Changing a minibinder against a ricin B lectin domain

The target is a ricin B lectin domain-containing protein from Actinomycetes: MASVTMAAPAYAWVVVTKASIRVEKAPTNRCLRLDWKASLPHVETCDPGNPPLPMQWAVESALPDTGYPNVKIKSLYSGDCLTAVSATTAHMLGCDPSRNSRQVWALTGYPGGTEQFYNFGVHSCLDSGQATLLFHDSNGCNPANPYQGWYIVNLS

The starting binder has 89 residues: MIEEKAKEYEKELFEILERAKNGEDVQMELSRAFYEMTKDLIGSEELFERVAKRFLEKAKSLGVSEEDLGRFKKMVKFYLGHYKARKKR

Here is the predicted structure of the unmutated complex.
Amino acid sequence: MASVTMAAPAYAWVVVTKASIRVEKAPTNRCLRLDWKASLPHVETCDPGNPPLPMQWAVESALPDTGYPNVKIKSLYSGDCLTAVSATTAHMLGCDPSRNSRQVWALTGYPGGTEQFYNFGVHSCLDSGQATLLFHDSNGCNPANPYQGWYIVNLS
Amino acid sequence: MIEEKAKEYEKELFEILERAKNGEDVQMELSRAFYEMTKDLIGSEELFERVAKRFLEKAKSLGVSEEDLGRFKKMVKFYLGHYKARKKR
């Protein structure tokens, strides 16, 4: 049943093919990046001239017909997907083509505005003030909290 | 008309709830619907809240699980919060 066409879903429904993911909370020159030897994403000073591959991300539709706002966030360095491994911690794990809710994020984006990344699997938000990147609260994301705000900057 | 759009979203949400009652995972479908509602109903917070309230009432009346009902309440709260923040900008 599976075929070469099944193996090609990697980029069929891409929202942004190459992006940096920059913090809203000052200092604003910090970007989501992957360490070369770790599956642990973190925030580091951006490279404004030429972001290195570990700072480059593809924002892809989570499912064929439910793109925006439901996305997977794939590293262009490792090919892995941003994954909530607990309510407080995000890791990079292999992208799961199924409905793996720990790898699916709802965006709240506005053109020219900030985004929040809500994780369906653990109900946490990507938060630049957390050492392990996720903030969990019974009320979900706080739209007024700049630590939970991000810019997806198209690099294409 | 914005009122007509609200009725269309209500119908869509009720159809999604039937799928949830049948055991389907509908989180992504609901997220897309509420996201589009924050855009299409920007002119009337009252309509957004009415649709969201009727959605939750319908979910309860259909007998969706308490786990699903809890998730749906969190999703409504999430998108209502973003709706209100969008209006203030």

Two binder helices meet the site. Helix 2 lies against target Leu63, Pro69, Asn70, Arg99, Val104 and Phe120, while helix 4 reaches target Thr108, Tyr110, Gln116, Tyr118 and the loop around Cys141. Every structure and binding outcome here is a computed prediction, not a measurement. Each design makes one change to the running best, initially the starting binder.

Versus the running best, the p.Met28Asn variant is probably a far weaker binder. Met28, in helix 2, packs against target Leu63, Asn70, Arg99 and Val104. With asparagine, no reliable bound arrangement emerges. A short polar side chain presumably cannot fill this partly hydrophobic pocket.

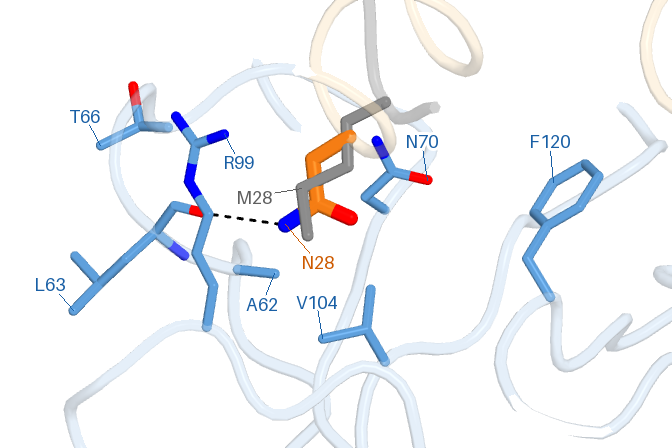
p.Met28Asn near target Leu63, Asn70, Arg99 and Val104, with the old side chain gray, the new one orange and target residues blue. Each close-up shows one of several predicted models, with close polar atoms joined by dashes; a bond that most other predictions lack is treated as absent in the text.

Computationally, the binder carrying p.Phe78Ala binds comparably to the running best. The helix 4 ring rests on target Thr108, Tyr118 and Cys141, whereas alanine makes no lasting contact. New packing elsewhere, including Met28 against target Phe120, may compensate. Phe78 stays.

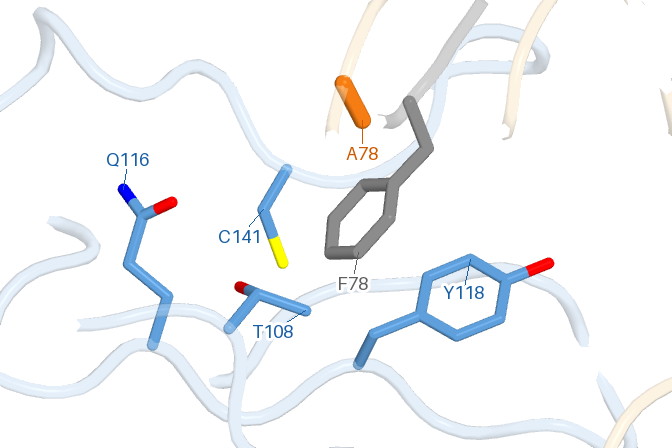
p.Phe78Ala near target Thr108, Tyr118 and Cys141.

All told, the p.Tyr35Val variant is predicted to bind about as well as the running best. Both side chains pack from helix 2 against target Pro69, so a small hydrophobic group seems sufficient in this design. Tyr35 stays.

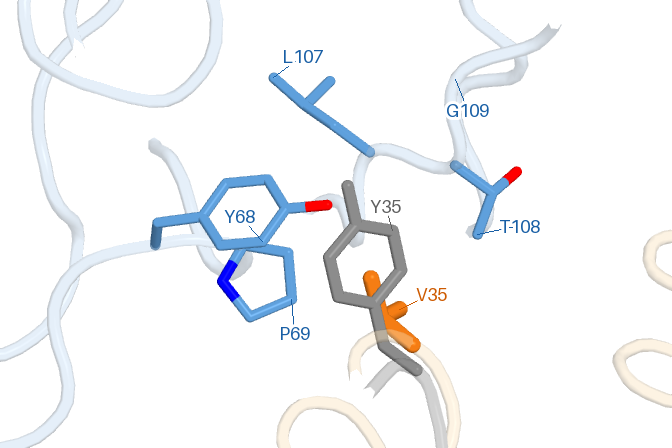
p.Tyr35Val near target Tyr68 and Pro69.

Under p.His82Glu, the interface is expected to become far weaker. His82, in helix 4, touches target Thr108, Gln116 and Pro143 and hydrogen-bonds to Gln116 and the Tyr110 backbone. Glutamate leaves no dependable placement for the binder, perhaps because burying a negative charge among these uncharged residues is costly.

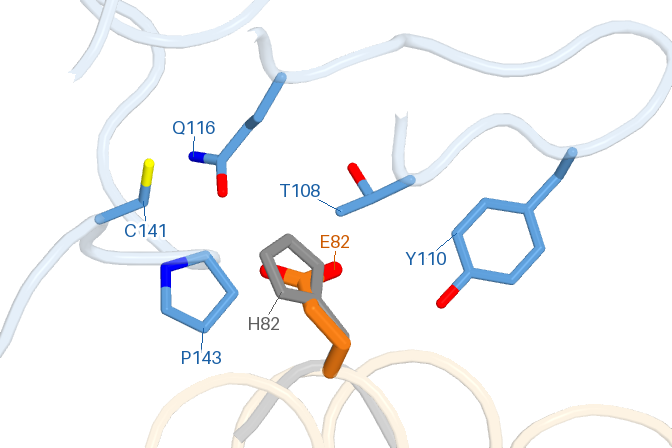
p.His82Glu, overlaid on the earlier design's pose, near target Thr108, Tyr110 and Gln116.

Modelling p.Met28Phe suggests far better binding. Phenylalanine keeps methionine's contacts, including the backbone hydrogen bond to target Asn70, and adds target Thr66 and Phe120. The broad, rigid ring probably fills the pocket more completely. Elsewhere, binder Met75 gains packing on target Tyr118, and binder Tyr79 bonds to the backbone of target Leu107. This design becomes the running best.

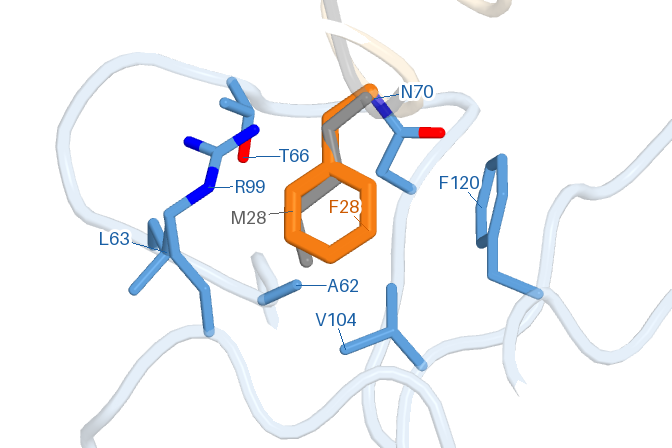
p.Met28Phe near target Leu63, Thr66, Val104 and Phe120.

Versus the running best, the p.Glu36Met variant is probably the weaker binder. Neither residue at this helix 2 position holds a steady target contact. The effect may be indirect: binder Glu29 now approaches the like-charged target Asp65, and the recently gained Met75 and Tyr79 contacts disappear.

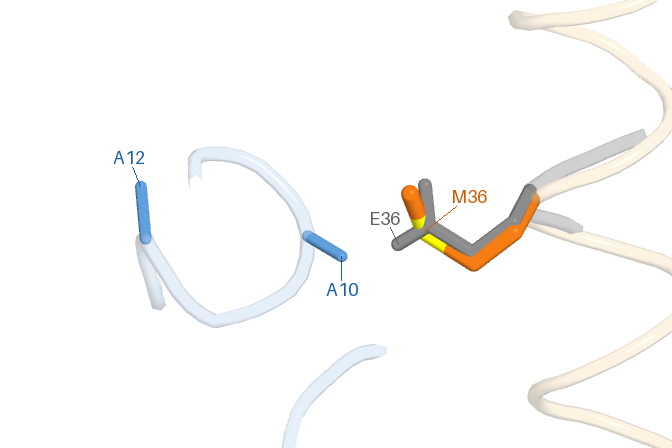
p.Glu36Met with target Ala10 and Ala12.

Computationally, the binder carrying p.His82Gln compares unfavorably with the running best. Glutamine preserves the hydrogen bond to target Gln116 and adds one to target Thr108. However, it gives up histidine's packing on Gln116, and binder Phe28 loses packing on target Asn70. Extra hydrogen bonding apparently does not repay a poorer fit.

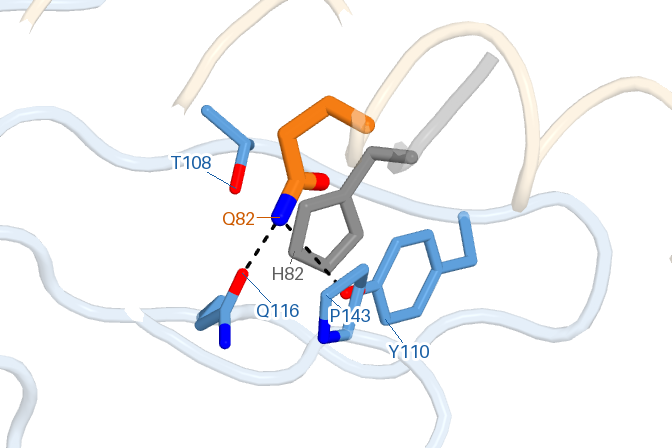
p.His82Gln near target Thr108 and Gln116.

All told, the p.Tyr35Asn variant is predicted to bind far more weakly. In the current running best, Tyr35 spans target Tyr68, Pro69, Thr108 and Gly109 and bonds to the Gly109 backbone. Asparagine retains only Pro69. Since valine was tolerated, albeit in the starting binder, polarity may matter more than size.

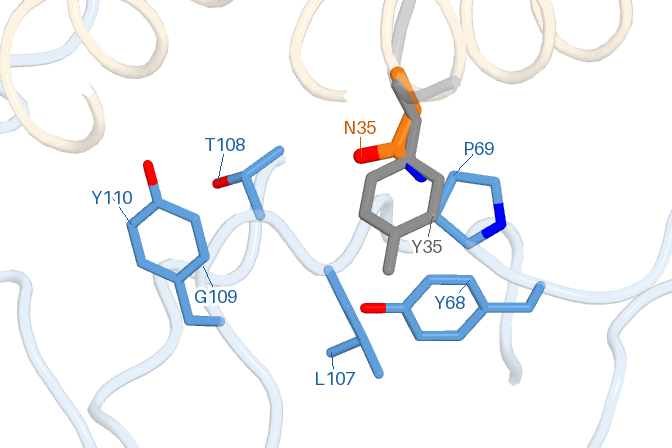
p.Tyr35Asn near target Tyr68, Pro69, Thr108 and Gly109.

Under p.Thr38Val, the interface is expected to weaken. This helix 2 change replaces a hydroxyl with a methyl group, and neither residue steadily touches the target. Binder Met75 loses target Tyr118, but the contacts offer no clear cause.

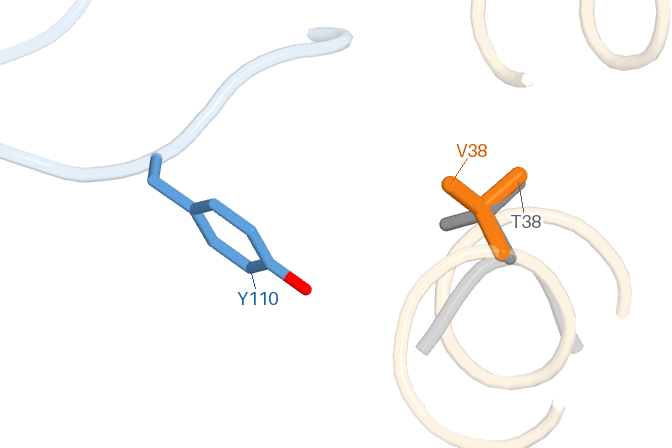
p.Thr38Val with target Tyr110.

Modelling p.Phe78Ile suggests poorer binding. Phe78 now covers target Ala106, Thr108, Gln116, Tyr118 and Cys125, of which isoleucine keeps only Thr108 and Tyr118. Binder Met75 also loses its packing. A branched side chain may fit awkwardly here, since the earlier tolerance of alanine argues against lost surface as the whole explanation.

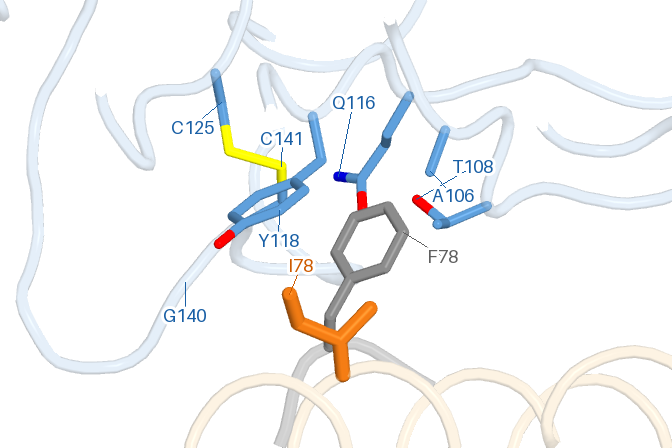
p.Phe78Ile near target Ala106, Thr108, Tyr118 and Cys125.

Versus the running best, the p.Lys39Arg variant is probably the weaker binder. Lys39, in helix 2, lies against target Tyr110, while arginine makes no persistent contact. The charge is unchanged, so the bulkier tip may simply settle less easily beside that ring.

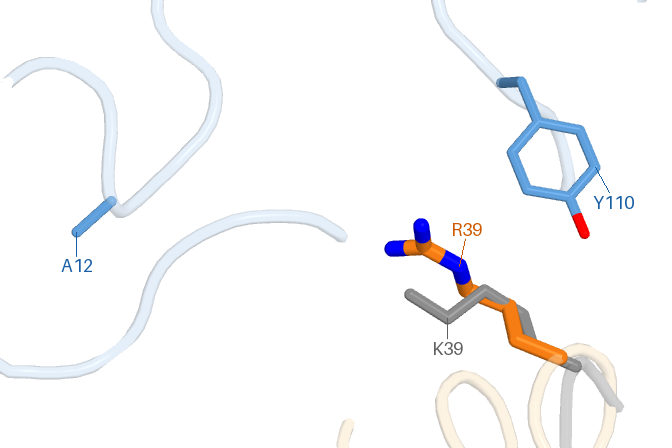
p.Lys39Arg with target Ala12 and Tyr110.

Computationally, the binder carrying p.Phe78Asn binds far less favorably than the running best. Asparagine trades all the ring's packing for a hydrogen bond to target Gln116. An amide likely pays for shedding water against this largely nonpolar surface, a cost alanine and isoleucine avoid.

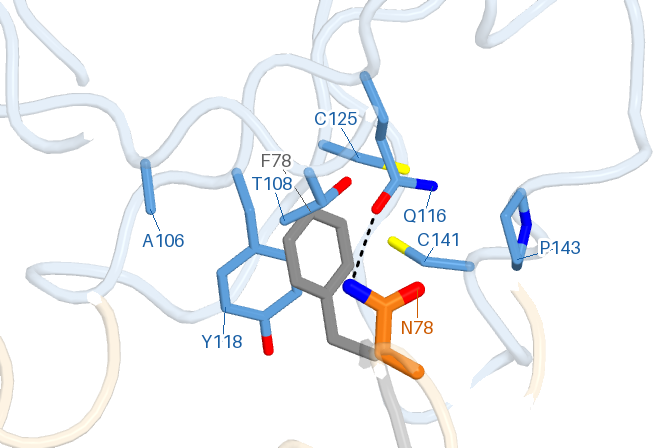
p.Phe78Asn near target Thr108, Gln116 and Tyr118.

All told, the p.Tyr35Gln variant is predicted to bind far more weakly. Glutamine still touches target Tyr68, Pro69 and Thr108 and hydrogen-bonds to Tyr68 and the Leu107 backbone. Yet it loses target Gly109, and the binder shifts position. Even a well-connected amide seems a poor substitute for a hydrophobic surface here.

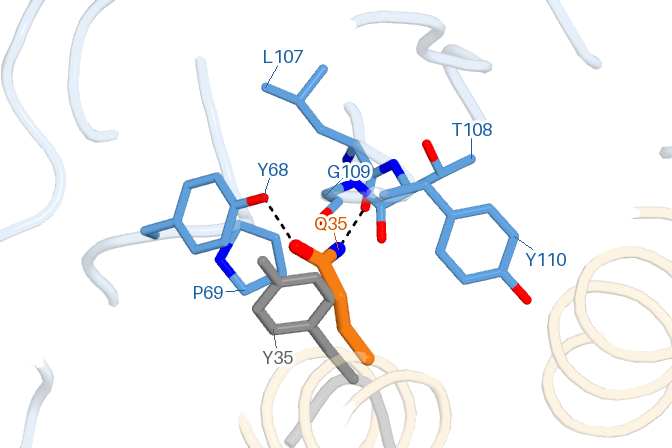
p.Tyr35Gln near target Tyr68, Pro69, Leu107 and Thr108.

Under p.His82Thr, the interface is expected to become stronger. Threonine gives up target Gln116, keeps Thr108 and packs against Tyr110. Nearby, binder Ala85 also reaches target Tyr110, and binder Arg86 bonds to the backbone of target Gly109, although Met75 loses its packing. A compact, neutral residue may let this end of helix 4 settle better than glutamine or glutamate does. This design becomes the running best.

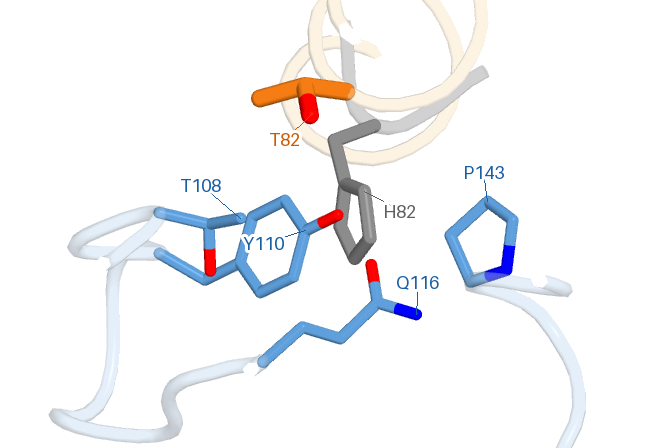
p.His82Thr near target Thr108, Tyr110 and Gln116.

Modelling p.Tyr35Asn on this new background suggests far poorer binding. Tyrosine here contacts target Tyr68 and Pro69, and asparagine keeps only Pro69. Binder Arg32 also loses its bond to the backbone of target Tyr68. This loop again appears to prefer a hydrophobic partner.

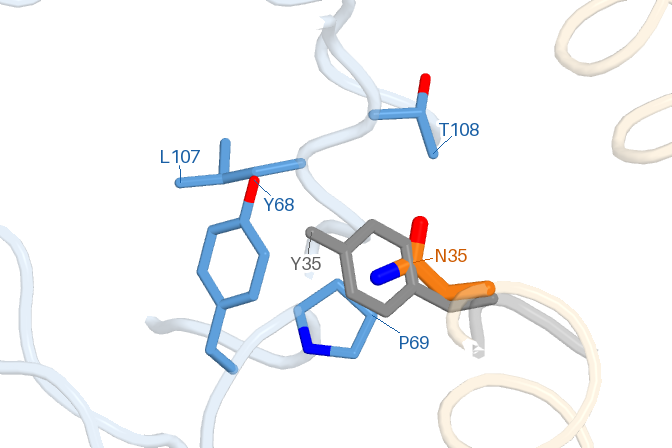
p.Tyr35Asn near target Tyr68 and Pro69.

Versus the running best, the p.Ser31Ala variant is probably a far weaker binder. Both residues pack from helix 2 against target Phe120, but only serine can hydrogen-bond through its side chain to target Asn70. Removing that hydroxyl plausibly leaves the target's amide without a partner.

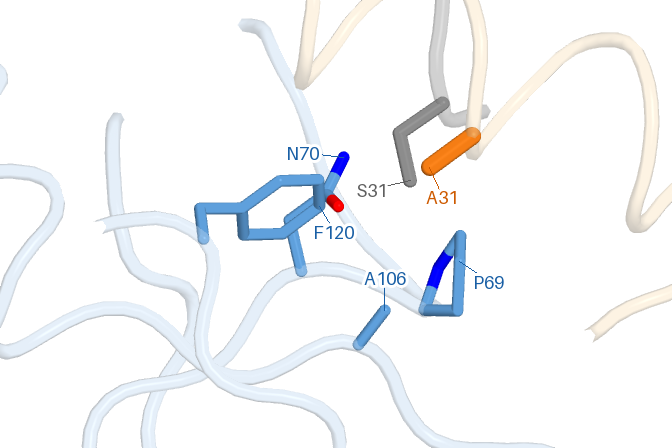
p.Ser31Ala near target Asn70 and Phe120.

Computationally, the binder carrying p.Thr38Val on the Thr82 background compares unfavorably with the running best. Position 38 again makes no steady contact, while binder Arg86 loses its bond to the backbone of target Thr108. An effect on the binder's own structure is possible, but the cause remains unclear.

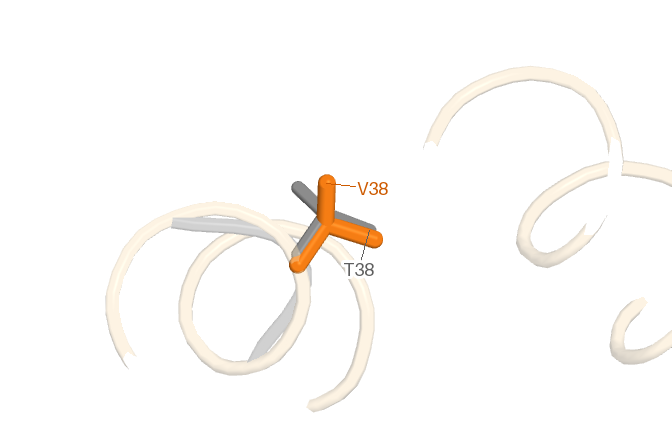
p.Thr38Val, with no target residue close enough to draw.

The best design overall carries p.Met28Phe and p.His82Thr, and is predicted to bind far better than the start, with a confidently modelled interface.

Its sequence is: MIEEKAKEYEKELFEILERAKNGEDVQFELSRAFYEMTKDLIGSEELFERVAKRFLEKAKSLGVSEEDLGRFKKMVKFYLGTYKARKKR

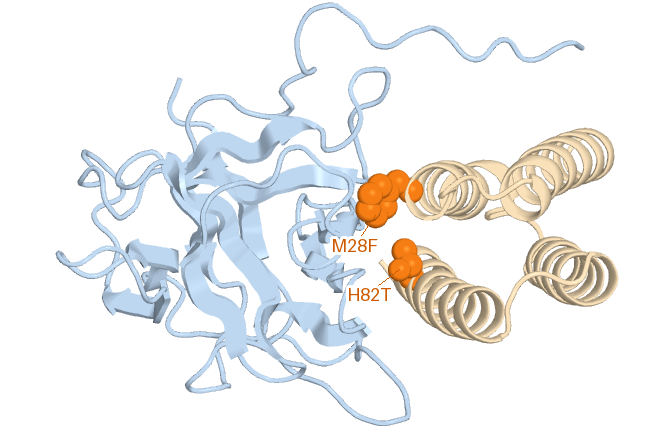
The final complex, with the target pale blue, the binder pale orange and the changed side chains as orange spheres.

The predictions favor a large hydrophobic ring at binder position 28, filling the pocket formed by target Leu63, Val104 and Phe120, and a serine hydroxyl at 31 for target Asn70. Position 35 suits tyrosine against target Tyr68 and Pro69, while 78 suits phenylalanine against target Thr108 and Tyr118. Valine at 35 and alanine at 78 are tolerated in the starting binder, the only background in which they were tried. At 82, compact, neutral threonine is preferred beside target Thr108 and Tyr110.

The same predictions argue against asparagine at 28, 35 or 78, glutamine at 35 or 82, glutamate at 82 and isoleucine at 78. They also favor keeping Glu36, Thr38 and Lys39, where the changes tried weaken modelled binding despite little or no direct contact with the target.